The target is a nuclear transport factor 2 family protein.

Target sequence: MSDKDEISKVIQTYIDGMNFSSAEKTKEAFHPNASVVGYLHGDFLEMTLADFSGFVLSQQPSPHESSNDVTYEVIDIAIEGQTAHVKVKDVYLGITFIDTLSLIKVNDQWKIYNKLFHVQEK

Starting antibody Fv, numbered sequentially along each chain: VH: QVQLVQSGAEVKKPGASVKVSCKASGYAAKLSVIHWVRQAPGQGLEWMGYIGLFNDRTKYNEKFRGKATMTSDTSASTAYMELSSLRSDDTAVYYCARDKNSGTFLAYWGQGTTVTVSS VL: DIVMTQSPSTLSASVGDRVTITCKASQDISNKLAWYQQKPGKAPKLLISDATSLESGVPSRFSGSGSGTEFTLTISSLQPDDFATYFCQQEEKLRMTFGQGTKLEIK

Co-folded model of the target and the binder:
């Protein structure tokens, strides 16, 4: 499996975490020391993986259960050795996010190390 | 520092209603889920339900459906619980509580609001 | 709904004793169980999360064990400050159920 294929699976796991409100899938996609950073409705957020996975879990019923599945589009992907970036546009909770994801390969596994998100205004 | 501050004690007559507030402050307060827990005098803890401050979604313990109504003001990081058609057996301390940022267990508790229903 | 049953309802013990409180779930809850301590007139305090994880600032004489349907809170050497009521609590997709409580009294 190519690095691009592996990274695509990590992105799918990230999306599935949100779609099923699964803290476990979210923690699987991210490095343990990852950060999630951005502005949400004017508030600056700087979340640990624990913070983000807790937020994802708190969305009950899940987007899937509510028939409001998370959708996404990969806008850009670039791989440099054991590092990568992916730009993703996703719709989650009725909000359009533009994610800039930094990934790192550690112990032969790709993980998201940083998520910078931008909320696209309605 | 995470903090939950509740409105003060209330004394009500049977048939009245009461609205208890819970203001959340500290890290990621607007993203939190606020749980409501009841404790009647000399009794244990009863989970009443939750409201998500971010999404305004609620889940009720069926025992309290129709008795309790949970609402929120996300911009003020405040949850509310209204109890309707009060009876003497609604006399209790009502707590709001919030989970830890990665857990499902209630690490942060408000000080409690005593509601007394007497004729 | 998942029913949480604590035993005993009341426990009398002396300072220095080792005490054990049990919590049974009506179905498998994996490790999704917490223990709380409550003193009169105070809000509950979280002691243990995920069955075994000791919360910051909680004395090491407290420990939790178990998984599935049976869980135990142990206080290895009882101190005067430990006389309180203890509750277990399970969680499933943010729904919660508390046990009925165990009152730990001085003998």
């Amino acid at each position: 499996m190519s690095d691009k294929d592996e990274i695509s699976k990590v992105i799918q796991t990230y999306i599935d975490g949100m779609n099923f409100s699964s803290a476990e899938k979210t923690k699987e996609a991210f490095h343990p020391n990852a950060s999630v950073v951005g502005y949400l409705h004017g508030d600056f957020l700087e979340m640990t993986l624990a913070d983000f996975s807790g937020f994802v879990l708190s969305q009950q019923p899940s987007p899937h259960e509510s028939s409001n599945d998370v959708t996404y589009e990969v806008i850009d992907i670039a791989i440099e050795g054991q590092t990568a970036h992916v730009k993703v546009k996703d719709v989650y909770l009725g909000i359009t996010f533009i994610d800039t994801l930094s990934l790192i390969k550690v112990n032969d596994q790709w993980k998201i190390y940083n998520k910078l998100f931008h909320v696209q205004e309605k | 520092q995470v903090q939950l501050v509740q409105s003060g004690a209330e004394v009500k007559k049977p048939g009245a209603s009461v609205k208890v507030s819970c203001k959340a402050s500290g890290y990621a307060a607007k993203l939190s889920v606020i749980h409501w827990v009841r404790q009647a005098p000399g009794q244990g803890l009863e989970w009443m339900g939750y409201i998500g401050l971010f999404n305004d979604r609620t889940k009720y313990n069926e025992k309290f459906r129709g008795k309790a109504t949970m609402t929120s003001d996300t911009s003020a990081s405040t949850a509310y619980m209204e109890l309707s058609s009060l009876r003497s057996d609604d006399t209790a301390v009502y707590y709001c509580a919030r989970d830890k940022n990665s857990g499902t267990f209630l690490a942060y508790w408000g000080q409690g609001t005593t509601v007394t229903v007497s004729s | 709904d998942i029913v949480m049953t604590q035993s005993p309802s009341t426990l009398s013990a002396s300072v220095g004793d080792r005490v054990t409180i049990t919590c049974k779930a009506s179905q498998d809850i994996s490790n999704k169980l917490a223990w709380y301590q409550q003193k009169p007139g105070k809000a509950p305090k979280l002691l243990i999360s995920d069955a075994t994880s000791l919360e910051s600032g909680v004395p090491s004489r407290f420990s939790g064990s178990g998984s599935g349907t049976e869980f135990t809170l142990t206080i290895s050497s009882l101190q005067p400050d430990d006389f309180a009521t203890y509750f277990c609590q399970q969680e499933e997709k943010l729904r919660m159920t508390f046990g009925q409580g165990t009152k730990l009294e001085i003998k």

All structures and outcomes here are computed predictions, and none has been confirmed by experiment.

Problem: What happens on changing VH tyrosine 27 to alanine, in CDR-H1?

Solution: The mutant is less likely to bind, by the model. Tyr27 hydrogen-bonds to the backbone of target Glu46, in a strand. Alanine has neither the reach nor the hydroxyl for this, and no reliable pose emerges. The starting design remains the incumbent, the best so far.

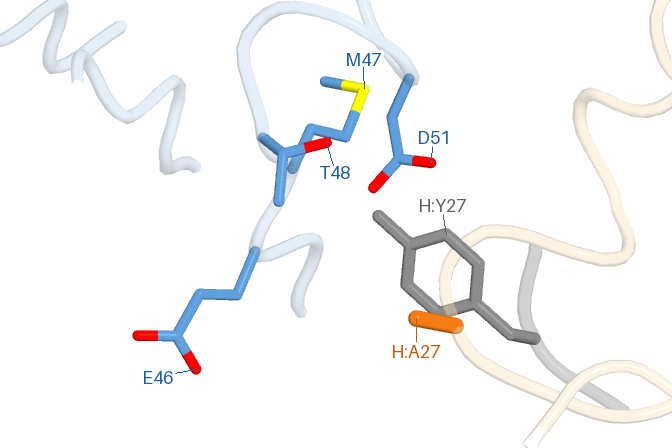
VH tyrosine 27 to alanine near target Glu46 and Asp51, with the old side chain gray, the new one orange and target residues blue. Throughout, dashed lines are the polar contacts of just the one model drawn; only those that persist from model to model count as bonds in the text.

Problem: How does VH asparagine 101 to isoleucine, in CDR-H3, fare?

Solution: Predicted binding becomes far more likely, and this mutant is the new incumbent. Asn101 rests against target Asp51, while isoleucine keeps that contact and also reaches Phe55 on the same helix. A nonpolar side chain probably suits that aromatic ring better than an amide does.

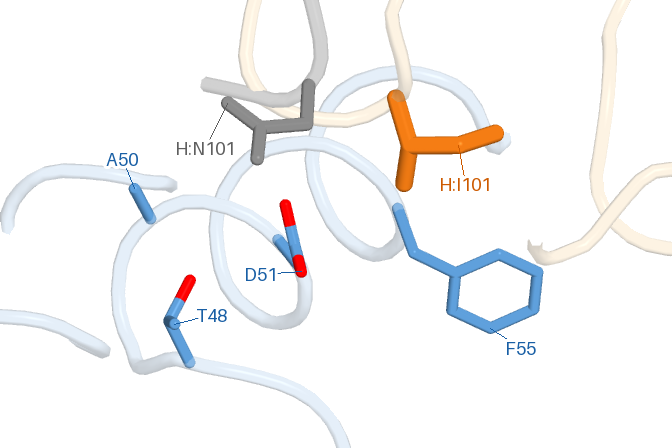
VH asparagine 101 to isoleucine, with target Asp51 and Phe55.

Problem: What follows from pairing VH arginine 57 to tryptophan, in CDR-H2, with VH serine 102 to tryptophan, in CDR-H3?

Solution: The model finds this mutant far less likely to bind than the incumbent. Arg57 lies against target Pro61 and hydrogen-bonds to Ser66, while VH Ser102 fits against target Ala50 and Asp51. With both tryptophans, the binder cannot be placed with confidence. Bulk may be the trouble, but either replacement could be responsible.

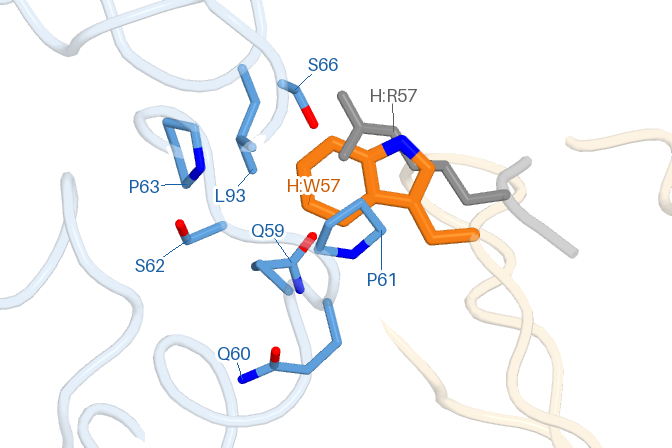
VH arginine 57 to tryptophan, with target Gln60, Pro61 and Ser66.

Problem: Does VH lysine 30 to valine, in CDR-H1, help or hurt?

Solution: It makes binding less likely in the model. Lys30 forms a salt bridge with target Asp43 and a hydrogen bond to the backbone of target His41. Valine merely leans on His41, which apparently does not repay the loss of those polar bonds.

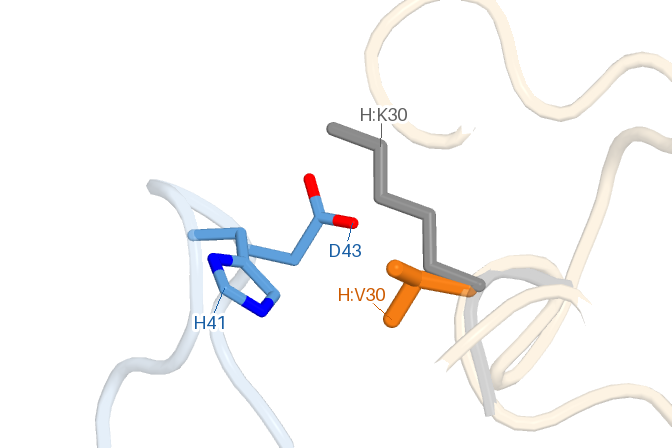
VH lysine 30 to valine, with target His41 and Asp43.

Problem: What is the effect of VH serine 102 to alanine, in CDR-H3?

Solution: By the model, the mutant is less likely to bind. Serine sits against target Ala50 and Asp51, whereas alanine only grazes Gly54, further along that helix. The hydroxyl may help seat the loop, although no hydrogen bond to the target is seen.

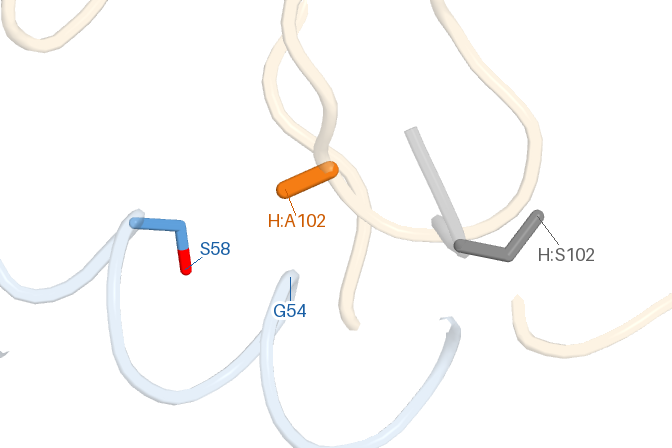
VH serine 102 to alanine near target Gly54 and Ser58, with the old binder laid onto the new pose.

Problem: How does the design respond to VH phenylalanine 54 to alanine, in CDR-H2?

Solution: Its predicted chance of binding falls sharply. Phe54 nestles among target Leu40, His41, Phe55, Leu93 and Ile95, a largely hydrophobic patch. A methyl group cannot cover that surface, and the pose becomes uncertain, suggesting that the ring is an anchor.

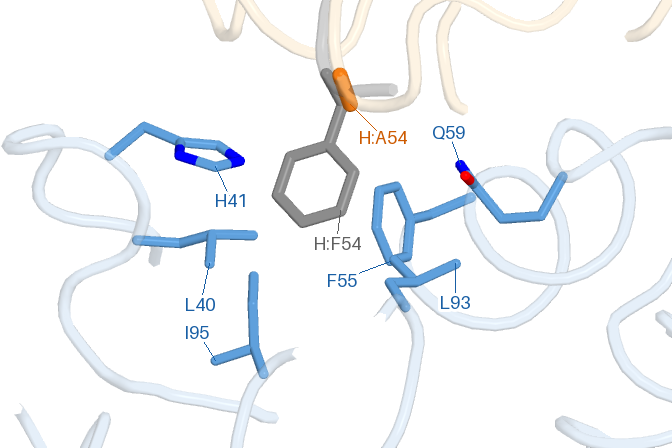
VH phenylalanine 54 to alanine, with target Leu40, His41, Phe55, Leu93 and Ile95.

Problem: What if VH tyrosine 27 to alanine accompanies VH serine 102 to tyrosine?

Solution: The mutant is far less likely to bind, according to the model. In the incumbent, Tyr27 hydrogen-bonds to target Asp51 as well as the Glu46 backbone, and VH Ser102 lies against the helix bearing Asp51. The mutant has no dependable pose. Ala27 was unfavorable alone in the starting design, and Tyr102 may add crowding, though its share is not isolated.

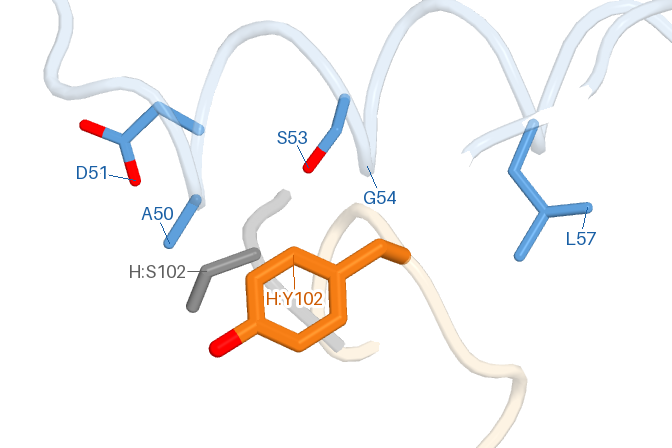
VH serine 102 to tyrosine near target Ala50, Asp51 and Gly54, with the mutant laid onto the earlier design's pose.

Problem: What comes of VH isoleucine 101 to leucine, in CDR-H3?

Solution: Modelled binding is about as likely as before, so the incumbent keeps Ile101. Both isomers touch target Asp51 and Phe55, suggesting that nonpolar bulk matters here more than the position of the branch.

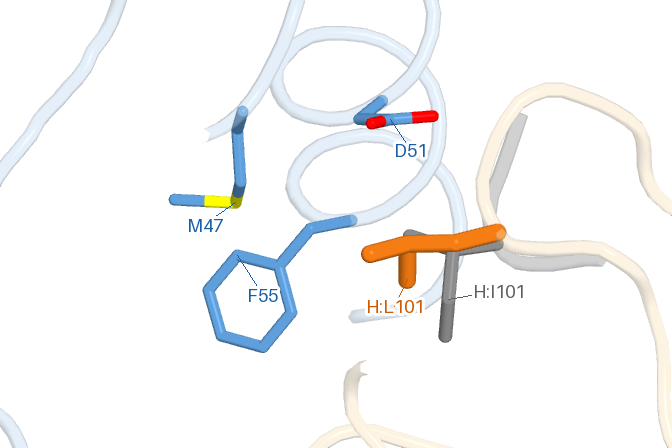
VH isoleucine 101 to leucine, with target Met47, Asp51 and Phe55.

Problem: How do VH alanine 28 to leucine, in CDR-H1, and VH glycine 52 to asparagine, in CDR-H2, fare together?

Solution: The model rates the mutant more likely to bind, and both replacements enter the incumbent. Neither old residue touches the target consistently. Leu28 now meets target Met47 and Asp51, and VH Asn52 brushes target Ser58 and Gln59. Meanwhile, VH Leu31 loses target Leu45 and VH Phe54 loses target His41. Leucine against methionine is a plausible hydrophobic gain, but the credit belongs to the pair.

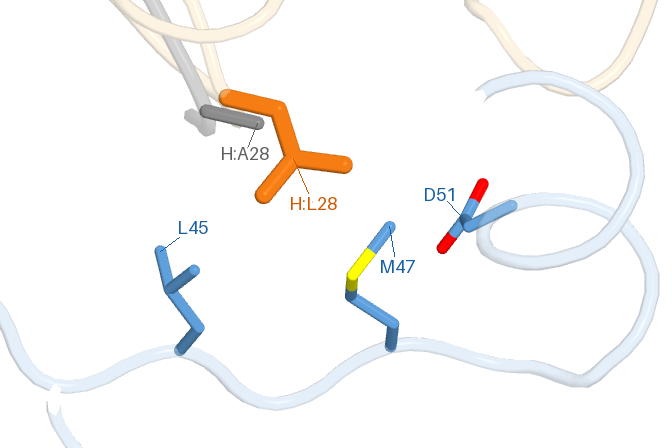
VH alanine 28 to leucine, with target Leu45, Met47 and Asp51.

Problem: What results from VH leucine 28 to glutamate together with VH phenylalanine 54 to tryptophan?

Solution: Binding is predicted to be far less likely. Glu28 trades leucine's packing for a negative charge near target Asp51. Trp54 keeps target Leu40, Phe55 and Leu93 and adds His41 and Ile95. Elsewhere, VH Leu31 shifts from target Met47 to Leu45, and VH Arg57 loses its bond to target Ser66. Charge repulsion is a reasonable suspect, though the larger ring may contribute.

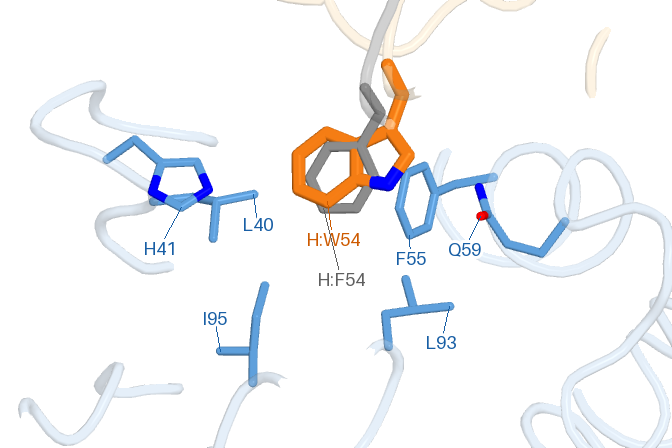
VH phenylalanine 54 to tryptophan, with target Leu40, His41, Phe55, Leu93 and Ile95.

Problem: Where does VH arginine 57 to leucine, in CDR-H2, leave the design?

Solution: Its likelihood of binding is essentially unchanged in the model, and Arg57 stays. Arginine hydrogen-bonds to target Ser66 and the Pro61 backbone, while leucine only skims target Gln60 and Pro61. Those bonds seem to add little, perhaps because water can satisfy the same groups.

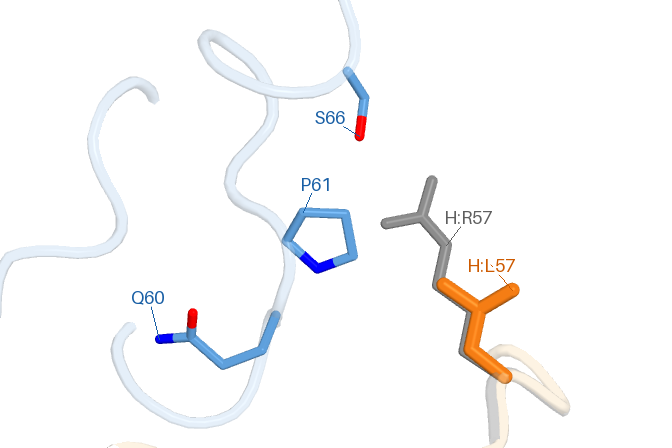
VH arginine 57 to leucine, with target Gln60, Pro61 and Ser66.

Problem: What does VH asparagine 55 to threonine, in CDR-H2, do?

Solution: The mutant is more likely to bind, by the model, and becomes the incumbent. Asn55 hydrogen-bonds to Gln59 in a target loop. Threonine hardly touches that residue, but VH Asn52 takes up a bond to it. The smaller side chain may let its neighbor become a better placed partner.

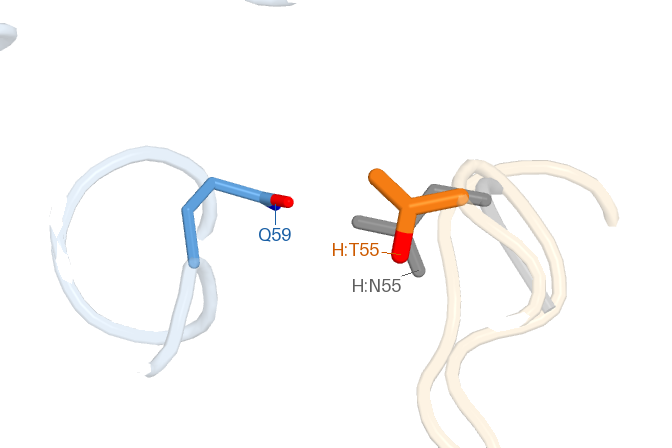
VH asparagine 55 to threonine, with target Gln59.

Problem: How does VH leucine 31 to asparagine, in CDR-H1, compare with the incumbent?

Solution: The model makes it far less likely to bind. Leu31 lies against target Met47 and Phe55, spanning strand and helix. Asparagine is similar in size but polar, and gives no trustworthy pose, probably because burying an amide against these nonpolar groups is costly.

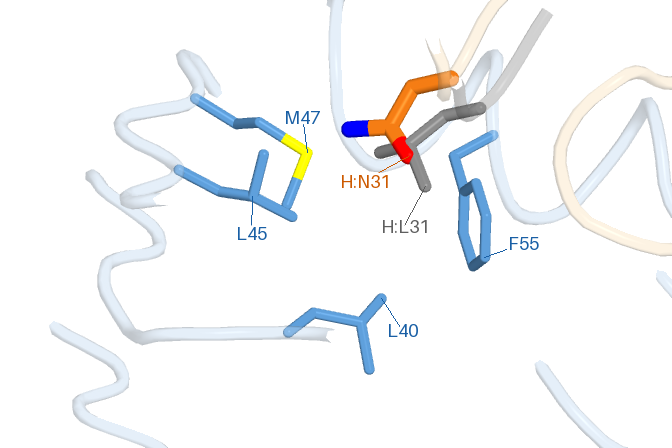
VH leucine 31 to asparagine, with target Leu40, Leu45, Met47 and Phe55.

Problem: What happens when VH tyrosine 27 to isoleucine joins VH leucine 31 to asparagine?

Solution: This mutant too is far less likely to bind in the prediction. Isoleucine cannot supply tyrosine's hydrogen bonds to target Glu46 and Asp51, and asparagine replaces the leucine that covers target Met47 and Phe55. The pose is again unresolved. Asn31 alone causes a large drop, so the cost of Ile27 is unclear.

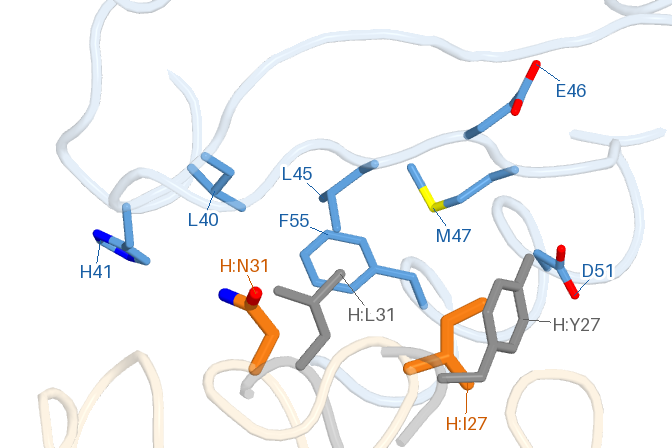
VH leucine 31 to asparagine and tyrosine 27 to isoleucine, with target Glu46, Met47, Asp51 and Phe55.

Problem: Which way does VH threonine 55 to histidine, in CDR-H2, move the design?

Solution: Modelled binding becomes less likely. Histidine hydrogen-bonds to target Gln59, which threonine only brushes, and VH Asn52 switches from Gln59 to the backbone of target Ser58. VH Arg57 also loses its packing against target Pro61 and its bond to Ser66. The new bond appears not to be worth the disturbance around it.

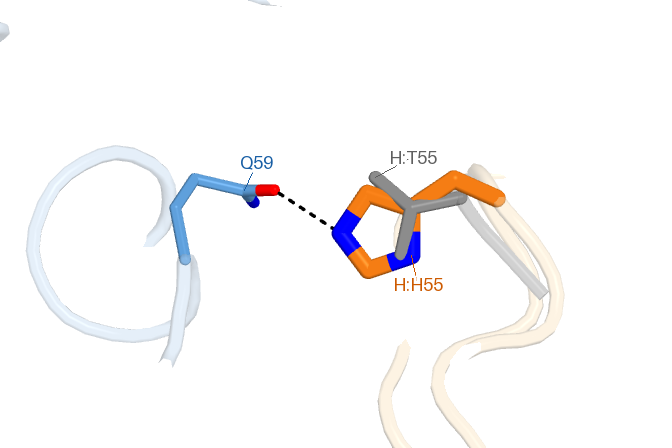
VH threonine 55 to histidine, with target Gln59.

Problem: What about VH leucine 28 to tyrosine with VH leucine 31 to valine, both in CDR-H1?

Solution: The model judges the pair less likely to bind. Tyr28 keeps target Met47 and Asp51, adds Leu45, and hydrogen-bonds to Asp51 and the Glu46 backbone. However, VH Tyr27 loses its own Glu46 bond and its packing against Asp51. VH Val31 reaches target Phe55 but not Met47, and VH Arg57 loses its bond to target Ser66. The tyrosines may compete, or valine may be too short; this mutant cannot separate the two.

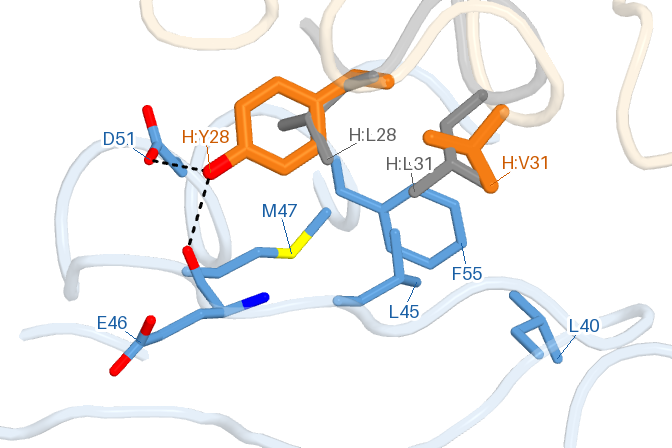
VH leucine 28 to tyrosine and leucine 31 to valine, with target Leu45, Glu46, Met47, Asp51 and Phe55.

The best design overall carries VH alanine 28 to leucine, glycine 52 to asparagine, asparagine 55 to threonine and asparagine 101 to isoleucine. By the model, it is far more likely to bind than the start, and its interface is predicted with confidence.

Final sequence: VH: QVQLVQSGAEVKKPGASVKVSCKASGYLAKLSVIHWVRQAPGQGLEWMGYINLFTDRTKYNEKFRGKATMTSDTSASTAYMELSSLRSDDTAVYYCARDKISGTFLAYWGQGTTVTVSS VL: DIVMTQSPSTLSASVGDRVTITCKASQDISNKLAWYQQKPGKAPKLLISDATSLESGVPSRFSGSGSGTEFTLTISSLQPDDFATYFCQQEEKLRMTFGQGTKLEIK

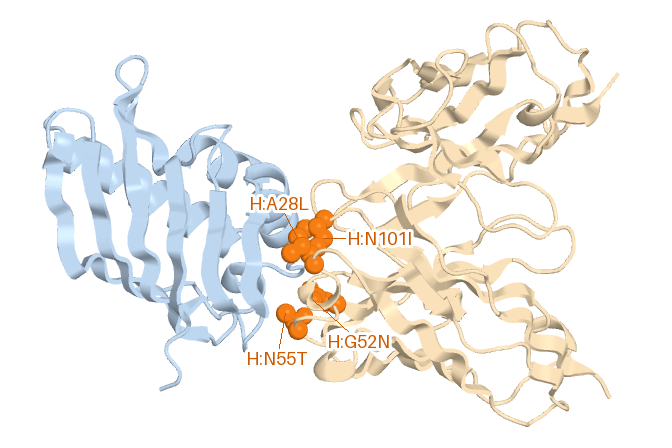
The whole final complex, with the target pale blue, the binder pale orange and side chains that differ from the start as orange spheres.

The predictions favor a binder that covers target Phe55 and its surroundings with nonpolar side chains. That means phenylalanine at VH 54 against target Leu40, Leu93 and Ile95, leucine at VH 31 against target Met47, and isoleucine or leucine at VH 101. VH Leu28, favored together with Asn52, extends this cover.

Around that core, they favor VH Tyr27 bonding to target Glu46 and Asp51, VH Lys30 pairing with target Asp43, and serine at VH 102 beside target Ala50. Target Gln59 is best served by VH Asn52 with a compact threonine at VH 55, while VH 57 accepts arginine or leucine. VL Lys93 forms a salt bridge with target Glu65 and VL Leu94 touches target Ser58 and Gln60, but no mutant tests their importance.

The predictions argue against trimming VH 27, 30, 54 or 102, and against a polar residue at VH 31. Less firmly, since the evidence comes from paired replacements, they disfavor a negative charge beside target Asp51 and large aromatic rings at VH 102. They also give no reward for extra contacts that displace those of a neighbor.